Researcher: The target is a carrier domain-containing protein from Streptomyces, with the sequence MTKDEAVAAVRDYLQNVVLGSAEEEIAPDAPLLEWGILTSLTTVQLIGHIQTEYGIAIPHDRVVGSNFATIDNIANLLAELSGTPAQV

The starting minibinder is SNPIVKEALEAIKLLLSILNHFEKNGIDRFFYFFLRNDFKPSLKSFARSKFSSPEDQKEFLSELLDEVMGDPDISDDDIEWVKKVIEKLLAQ

Predicted complex (target, then binder):
Amino acid sequence: MTKDEAVAAVRDYLQNVVLGSAEEEIAPDAPLLEWGILTSLTTVQLIGHIQTEYGIAIPHDRVVGSNFATIDNIANLLAELSGTPAQV
Amino acid sequence: SNPIVKEALEAIKLLLSILNHFEKNGIDRFFYFFLRNDFKPSLKSFARSKFSSPEDQKEFLSELLDEVMGDPDISDDDIEWVKKVIEKLLAQ
Repeated sequence: MTKDEAVAAVRDYLQNVVLGSAEEEIAPDAPLLEWGILTSLTTVQLIGHIQTEYGIAIPHDRVVGSNFATIDNIANLLAELSGTPAQV
Repeated sequence: SNPIVKEALEAIKLLLSILNHFEKNGIDRFFYFFLRNDFKPSLKSFARSKFSSPEDQKEFLSELLDEVMGDPDISDDDIEWVKKVIEKLLAQ
């Protein structure tokens, strides 16, 4: 999964499933925790969705605030875990 | 079975797995307390997002509690914590 694919996947999930509206895009640097977009359940639901839909298992060690602070942070993690280097 | 209850149960089991991992390994205590302390309001919001009527929300929470208590993969200590959260929501 590329970085751009991961950004789109996470944004679409958060907009359609968490917010229920695709009319306003969540900026890739929007602070997800501070804005309440990621909560306890929506964080783990996102993790489960990624595993089910894309086959990417996020290690428990990586479920930390710095990796989930923004869409960009989550997408960087997913690209790393999928074995797709940023350059290749 | 109710697919919304199954969805919530799967999320709870993943949450518990992550919380238990943090307790044993001491990773990012701030995020641990965020996930743990936000669970009750997050579950309330989930119920409200899936069901418009308070009666349906309470039925969902009651069914979810039954599923948590009967799940063989959830420890007794975790069951007790989740049960207390759900019972507080049912009492509102």

Modeller: Every statement about binding here comes from computed structures and outcomes, not from measurements.

Researcher: The first candidate makes L15A and L35D. Binder Leu15 touches target Val44, while binder Leu35 rests on target Thr43 and hydrogen-bonds through its backbone to Ser40. What happens?

Modeller: It comes out far behind in the prediction, so the starting design remains the reference, our best so far. Ala15 still reaches Val44, but Asp35 only grazes Ser40, and the binder shifts position. Putting a charge in place of a hydrophobic contact may be costly, though either replacement could contribute.

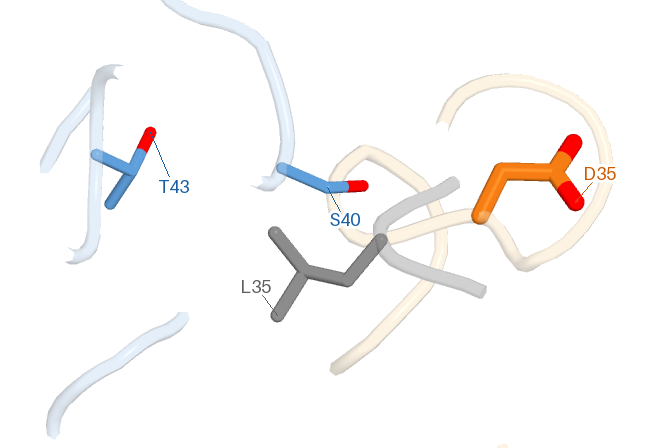
L35D beside target Ser40 and Thr43, with the old side chain gray, the new one orange and target residues blue. The close-ups each come from a single predicted structure, whose polar contacts are dashed; the discussion ignores those that don't recur across predictions.

Researcher: What about I27Y and D28T? In the binder's loop, Ile27 touches target Asp61, and Asp28 meets target Val64 and hydrogen-bonds to the Gly65 backbone.

Modeller: The pair is predicted to be tolerated, and the reference stays. Tyr27 has no lasting contact and Thr28 keeps only Val64, suggesting that the lost loop contacts matter little.

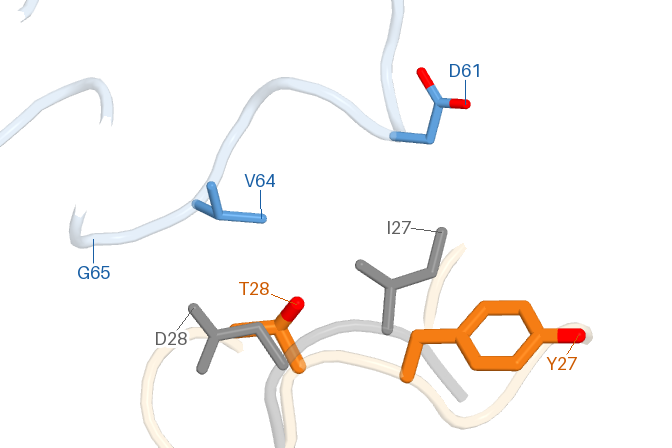
I27Y and D28T with target Asp61, Val64 and Gly65.

Researcher: And L14E with F46I? Binder Leu14 lies against target Val44 and Ile47, and binder Phe46 against target Leu41 and Gln45.

Modeller: The modelled interaction gets much weaker. Glu14 retains only Val44, and Ile46 only Leu41. A carboxylate probably suits this hydrophobic patch poorly, but the smaller side chain at 46 may share the blame.

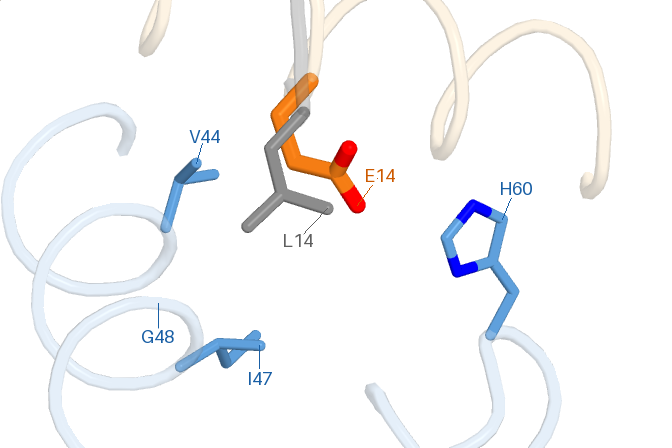
L14E among target Val44, Ile47, Gly48 and His60.

Researcher: Next come I27R and S42Y. Binder Ile27 contacts target Asp61. Binder Ser42, in the second helix, nestles against target Leu41, hydrogen-bonding to its backbone and to Thr39.

Modeller: Together they are predicted to be very damaging. The binder cannot be placed reliably, so new contacts are unknown. Tyrosine may be too bulky for serine's space, although this candidate does not separate the replacements.

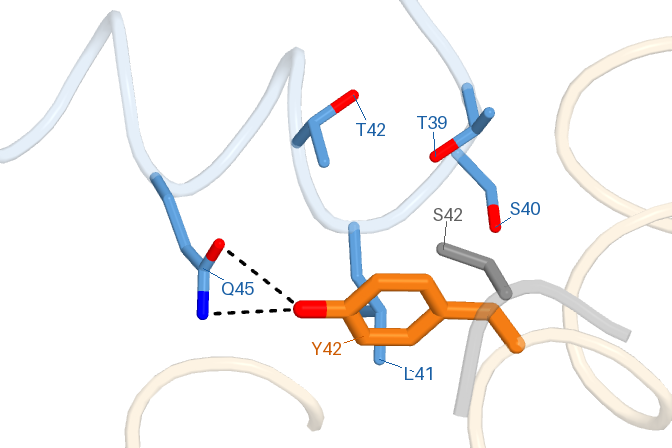
S42Y with target Thr39, Ser40, Leu41, Thr42 and Gln45.

Researcher: How about L35H and F46T, where the binder's leucine meets target Ser40 and Thr43, and its phenylalanine meets Leu41 and Gln45?

Modeller: This candidate falls far behind in the prediction. His35 touches both partners but lacks the backbone hydrogen bond, and Thr46 loses Gln45. Binder Leu15 and Asp38 gain contacts with target Ser40, apparently too little to offset making both hydrophobic positions more polar.

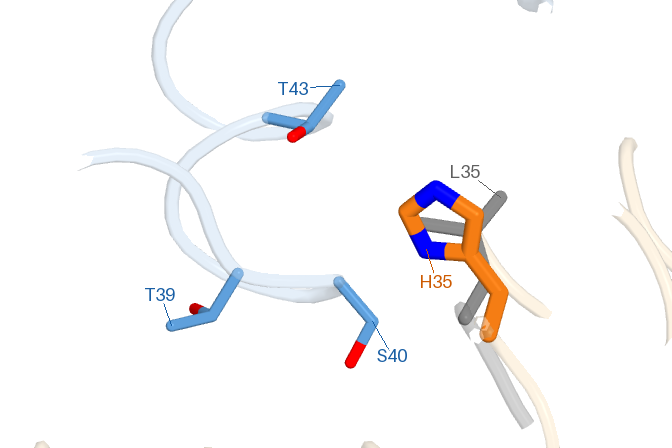
L35H near target Thr39, Ser40 and Thr43.

Researcher: What does L14W do alone? That leucine in the binder's first helix touches target Val44 and Ile47.

Modeller: It makes the modelled interaction much weaker. Trp14 keeps both partners and adds target Gly48 and Gln51, while binder Asp28 loses target Val64. The contacts do not clearly explain the drop; perhaps the large ring strains the fit.

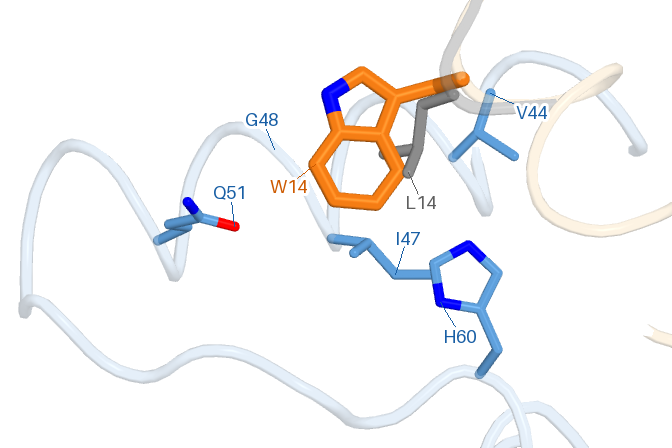
L14W with target Val44, Ile47, Gly48, Gln51 and His60.

Researcher: And S42N, at the binder serine that hydrogen-bonds to target Thr39 and the Leu41 backbone?

Modeller: It is predicted to be severely damaging. No dependable bound arrangement emerges. Asparagine is polar and only modestly larger, so this site seems to demand a precise size and geometry.

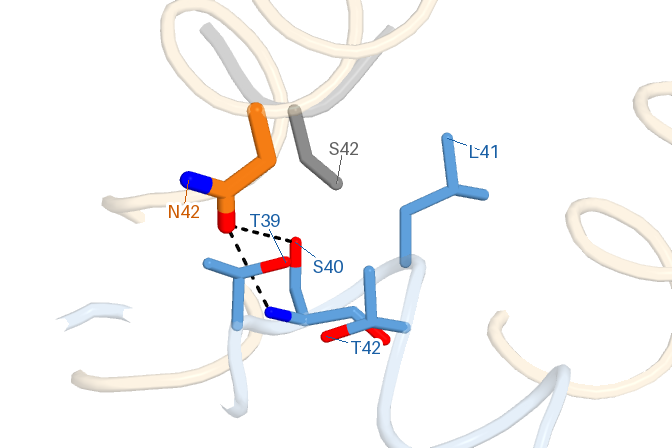
S42N beside target Thr39, Ser40, Leu41 and Thr42.

Researcher: S42Q puts a longer amide at that serine, again by target Thr39 and Leu41. How does it fare?

Modeller: Far behind the reference in the prediction. Gln42 hydrogen-bonds to Thr39 and touches Leu41, but loses the bond to its backbone. Binder Leu35 also loses its bond to target Ser40, and binder Leu43 its Leu41 contact. The extra length probably pries the surfaces apart.

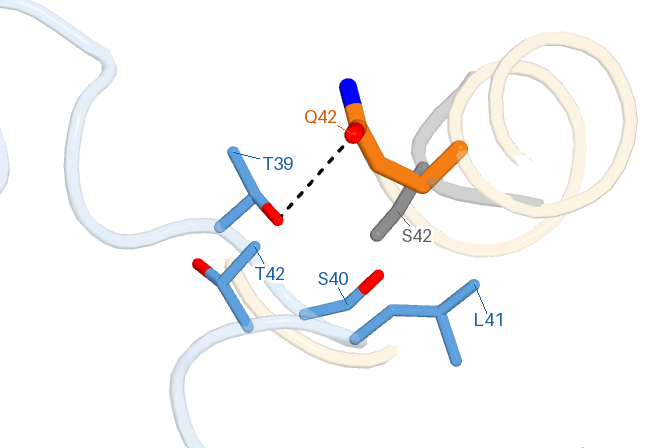
S42Q beside target Thr39, Ser40, Leu41 and Thr42.

Researcher: What about D38N? Binder Asp38, in the second helix, lies against target Thr39 and Ser40 and hydrogen-bonds to the Ser40 backbone.

Modeller: The modelled interaction gets stronger, and this candidate becomes the reference, so D38N carries forward. Asn38 hydrogen-bonds through its own backbone to Ser40. Binder Leu15 gains a Ser40 contact, while binder Ser17 stops leaning on target His60. A neutral amide may be easier to shield from water than a carboxylate.

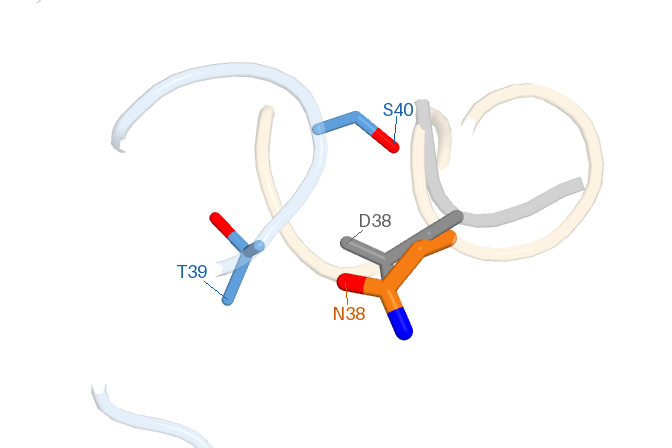
D38N with target Thr39 and Ser40.

Researcher: Now H21S and F39L. Binder His21 touches target His60, while binder Phe39 covers target Leu41 and makes a backbone hydrogen bond to Ser40.

Modeller: The prediction puts them far behind the new reference. Ser21 and Leu39 keep the same partners, so the contacts offer no explanation. The smaller side chains may cover them less completely.

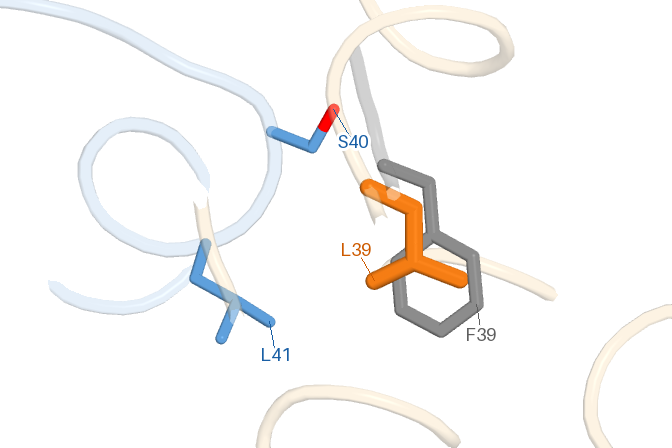
F39L against target Ser40 and Leu41.

Researcher: F34Y adds a hydroxyl to binder Phe34, which sits against target Leu33, Leu38 and Thr39. What follows?

Modeller: It is predicted to be tolerated, leaving the reference unchanged. Tyr34 hydrogen-bonds to the Leu33 and Leu38 backbones, but its ring rests only on Leu33. Binder His21 gains target Asp61, and binder Leu35 loses target Thr43. Gains and losses plausibly cancel.

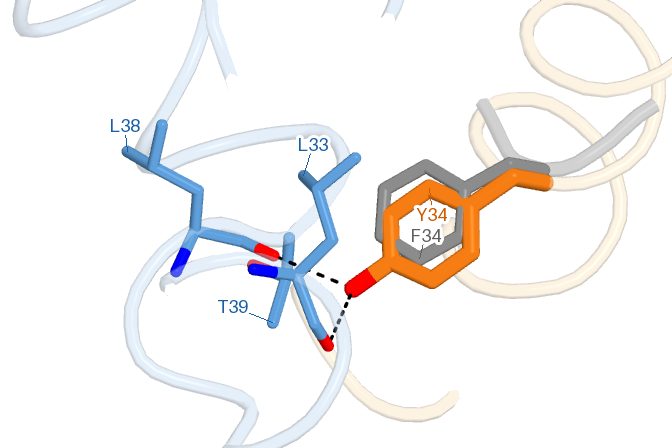
F34Y with target Leu33, Leu38 and Thr39.

Researcher: And L14M with S42K? Binder Leu14 contacts target Val44 and Ile47; binder Ser42 touches target Leu41 and bonds to its backbone.

Modeller: The modelled interaction becomes far weaker, and the binder's placement is uncertain. Lysine fits the pattern of larger residues apparently crowding position 42, but methionine's share is unknown.

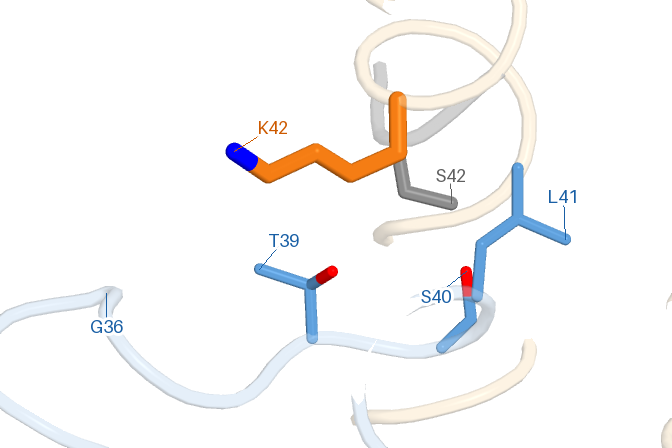
S42K near target Gly36, Thr39, Ser40 and Leu41.

Researcher: What of A11F and L43Y? Binder Ala11 only brushes target Leu41, Val44 and Gln45, and binder Leu43 rests on Leu41.

Modeller: They are predicted to be highly damaging. Phe11 now presses against those neighbours and Tyr43 keeps Leu41. Despite gains elsewhere, binder Glu7 loses its hydrogen bond to Gln45, and binder Phe39 loses Leu41. The added bulk may displace existing contacts.

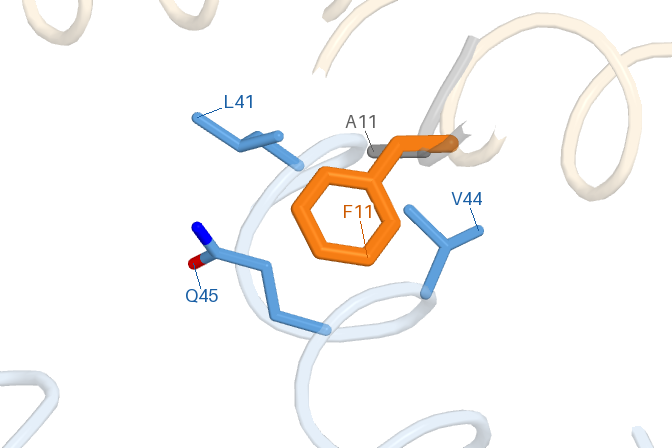
A11F facing target Leu41, Val44 and Gln45.

Researcher: How does S42Y fare by itself, replacing the binder serine bonded to target Leu41's backbone?

Modeller: It comes out far behind in the prediction, with no trustworthy placement. This replacement is enough on its own to cause a large loss, probably because the ring lacks room.

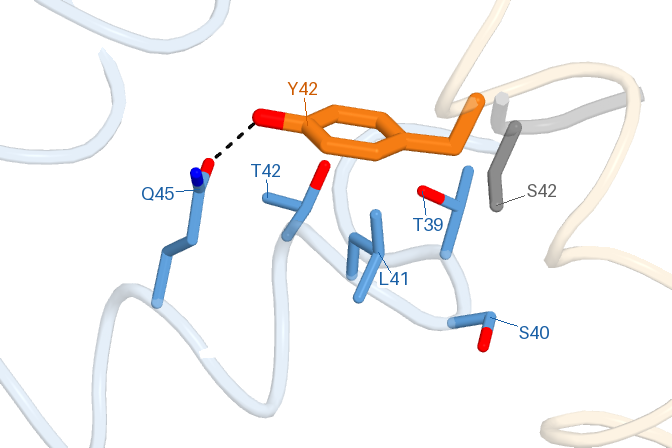
S42Y alongside target Thr39, Ser40, Leu41, Thr42 and Gln45.

Researcher: D76K reverses a charge in the binder's fourth helix, where Asp76 has no persistent target contact. What is the result?

Modeller: It comes out level in the prediction and is not kept. Lys76 also stays clear of the target, which likely explains why.

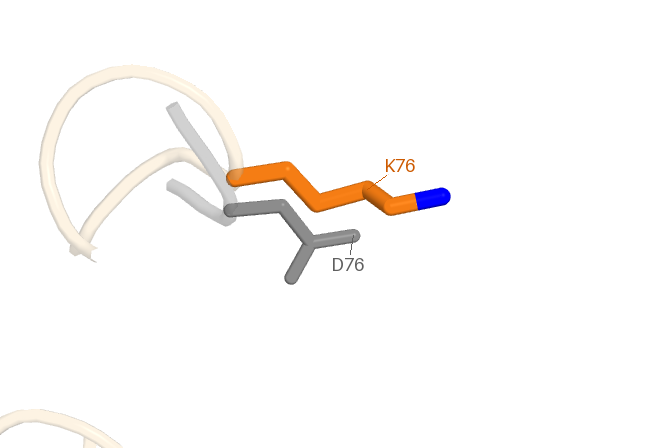
D76K, with no target residue near enough to draw.

Researcher: And L35A? Binder Leu35 touches target Thr43 and hydrogen-bonds through its backbone to Ser40.

Modeller: The modelled interaction weakens sharply. Ala35 keeps the bond but loses Thr43. Binder Asn38 also loses its Ser40 bond, and binder Phe46 loses target Leu41. Leucine's bulk seems to help seat the whole second helix.

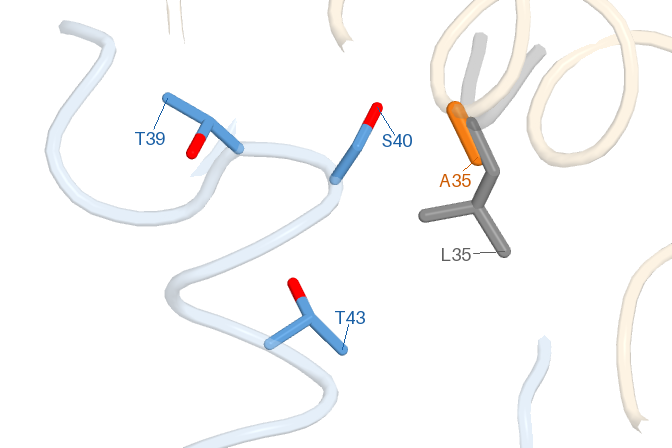
L35A near target Thr39, Ser40 and Thr43.

Researcher: What about F22L with F34Y? Binder Phe22 touches target Val63, and binder Phe34 meets target Leu33, Leu38 and Thr39.

Modeller: The pair is predicted to be advantageous and becomes the reference. Leu22 only skims Val63, while Tyr34 keeps phenylalanine's contacts and adds hydrogen bonds to the Leu33 and Leu38 backbones. Target Asp61 trades binder Ile27 for His21. Binder Leu35 loses target Thr43, so that contact alone is unlikely to explain leucine's value. Since F34Y alone comes out level, F22L appears to make the difference, perhaps by letting tyrosine settle. Its effect without tyrosine is unknown.

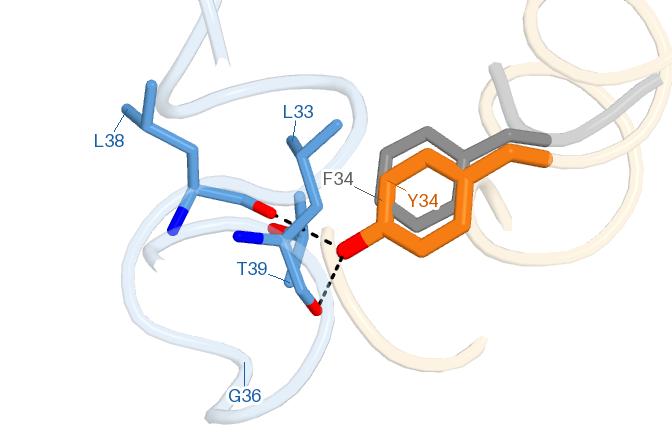
F34Y among target Leu33, Gly36, Leu38 and Thr39.

Researcher: Which design is best overall?

Modeller: The one carrying F22L, F34Y and D38N, which comes out far ahead of the start in the prediction and has a confidently modelled interface. Its sequence is SNPIVKEALEAIKLLLSILNHLEKNGIDRFFYFYLRNNFKPSLKSFARSKFSSPEDQKEFLSELLDEVMGDPDISDDDIEWVKKVIEKLLAQ

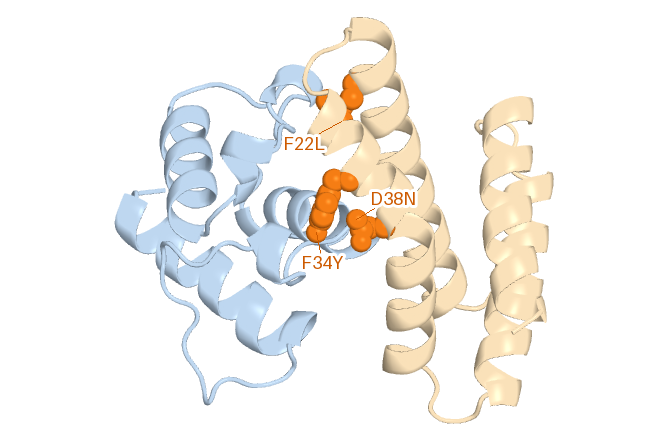
The final complex, with the target pale blue, the binder pale orange and the side chains changed by F22L, F34Y and D38N as orange spheres.

Researcher: So what does this target want from a binder?

Modeller: The predictions favor a helix fitted closely along target Thr39, Ser40 and Leu41. On the binder, that means a small hydrogen-bonding serine at 42, neutral asparagine over aspartate at 38, and leucine at 35, with hydrophobic Phe39, Leu43 and Phe46 surrounding target Leu41. Binder Tyr34, paired with Leu22, adds hydrogen bonds to the target backbone.

The favored design also sets binder Leu14 against target Val44 and Ile47. Binder Ile18 and Phe31 cover the region around target Val63, and binder Glu7, Ser17 and His21 hydrogen-bond to target Gln45, His60 and Asp61 respectively, though no candidate isolates their roles. Binder positions 27, 28 and 76 appear more forgiving.

The predictions argue against enlarging binder Ser42, trimming Leu35 to alanine or putting tryptophan at 14. Paired replacements also caution, less certainly, against charged or polar residues at 14 and 35, smaller ones at 21, 39 and 46, and bulky rings at 11 and 43. Extra contacts appear to help only when the close fit survives.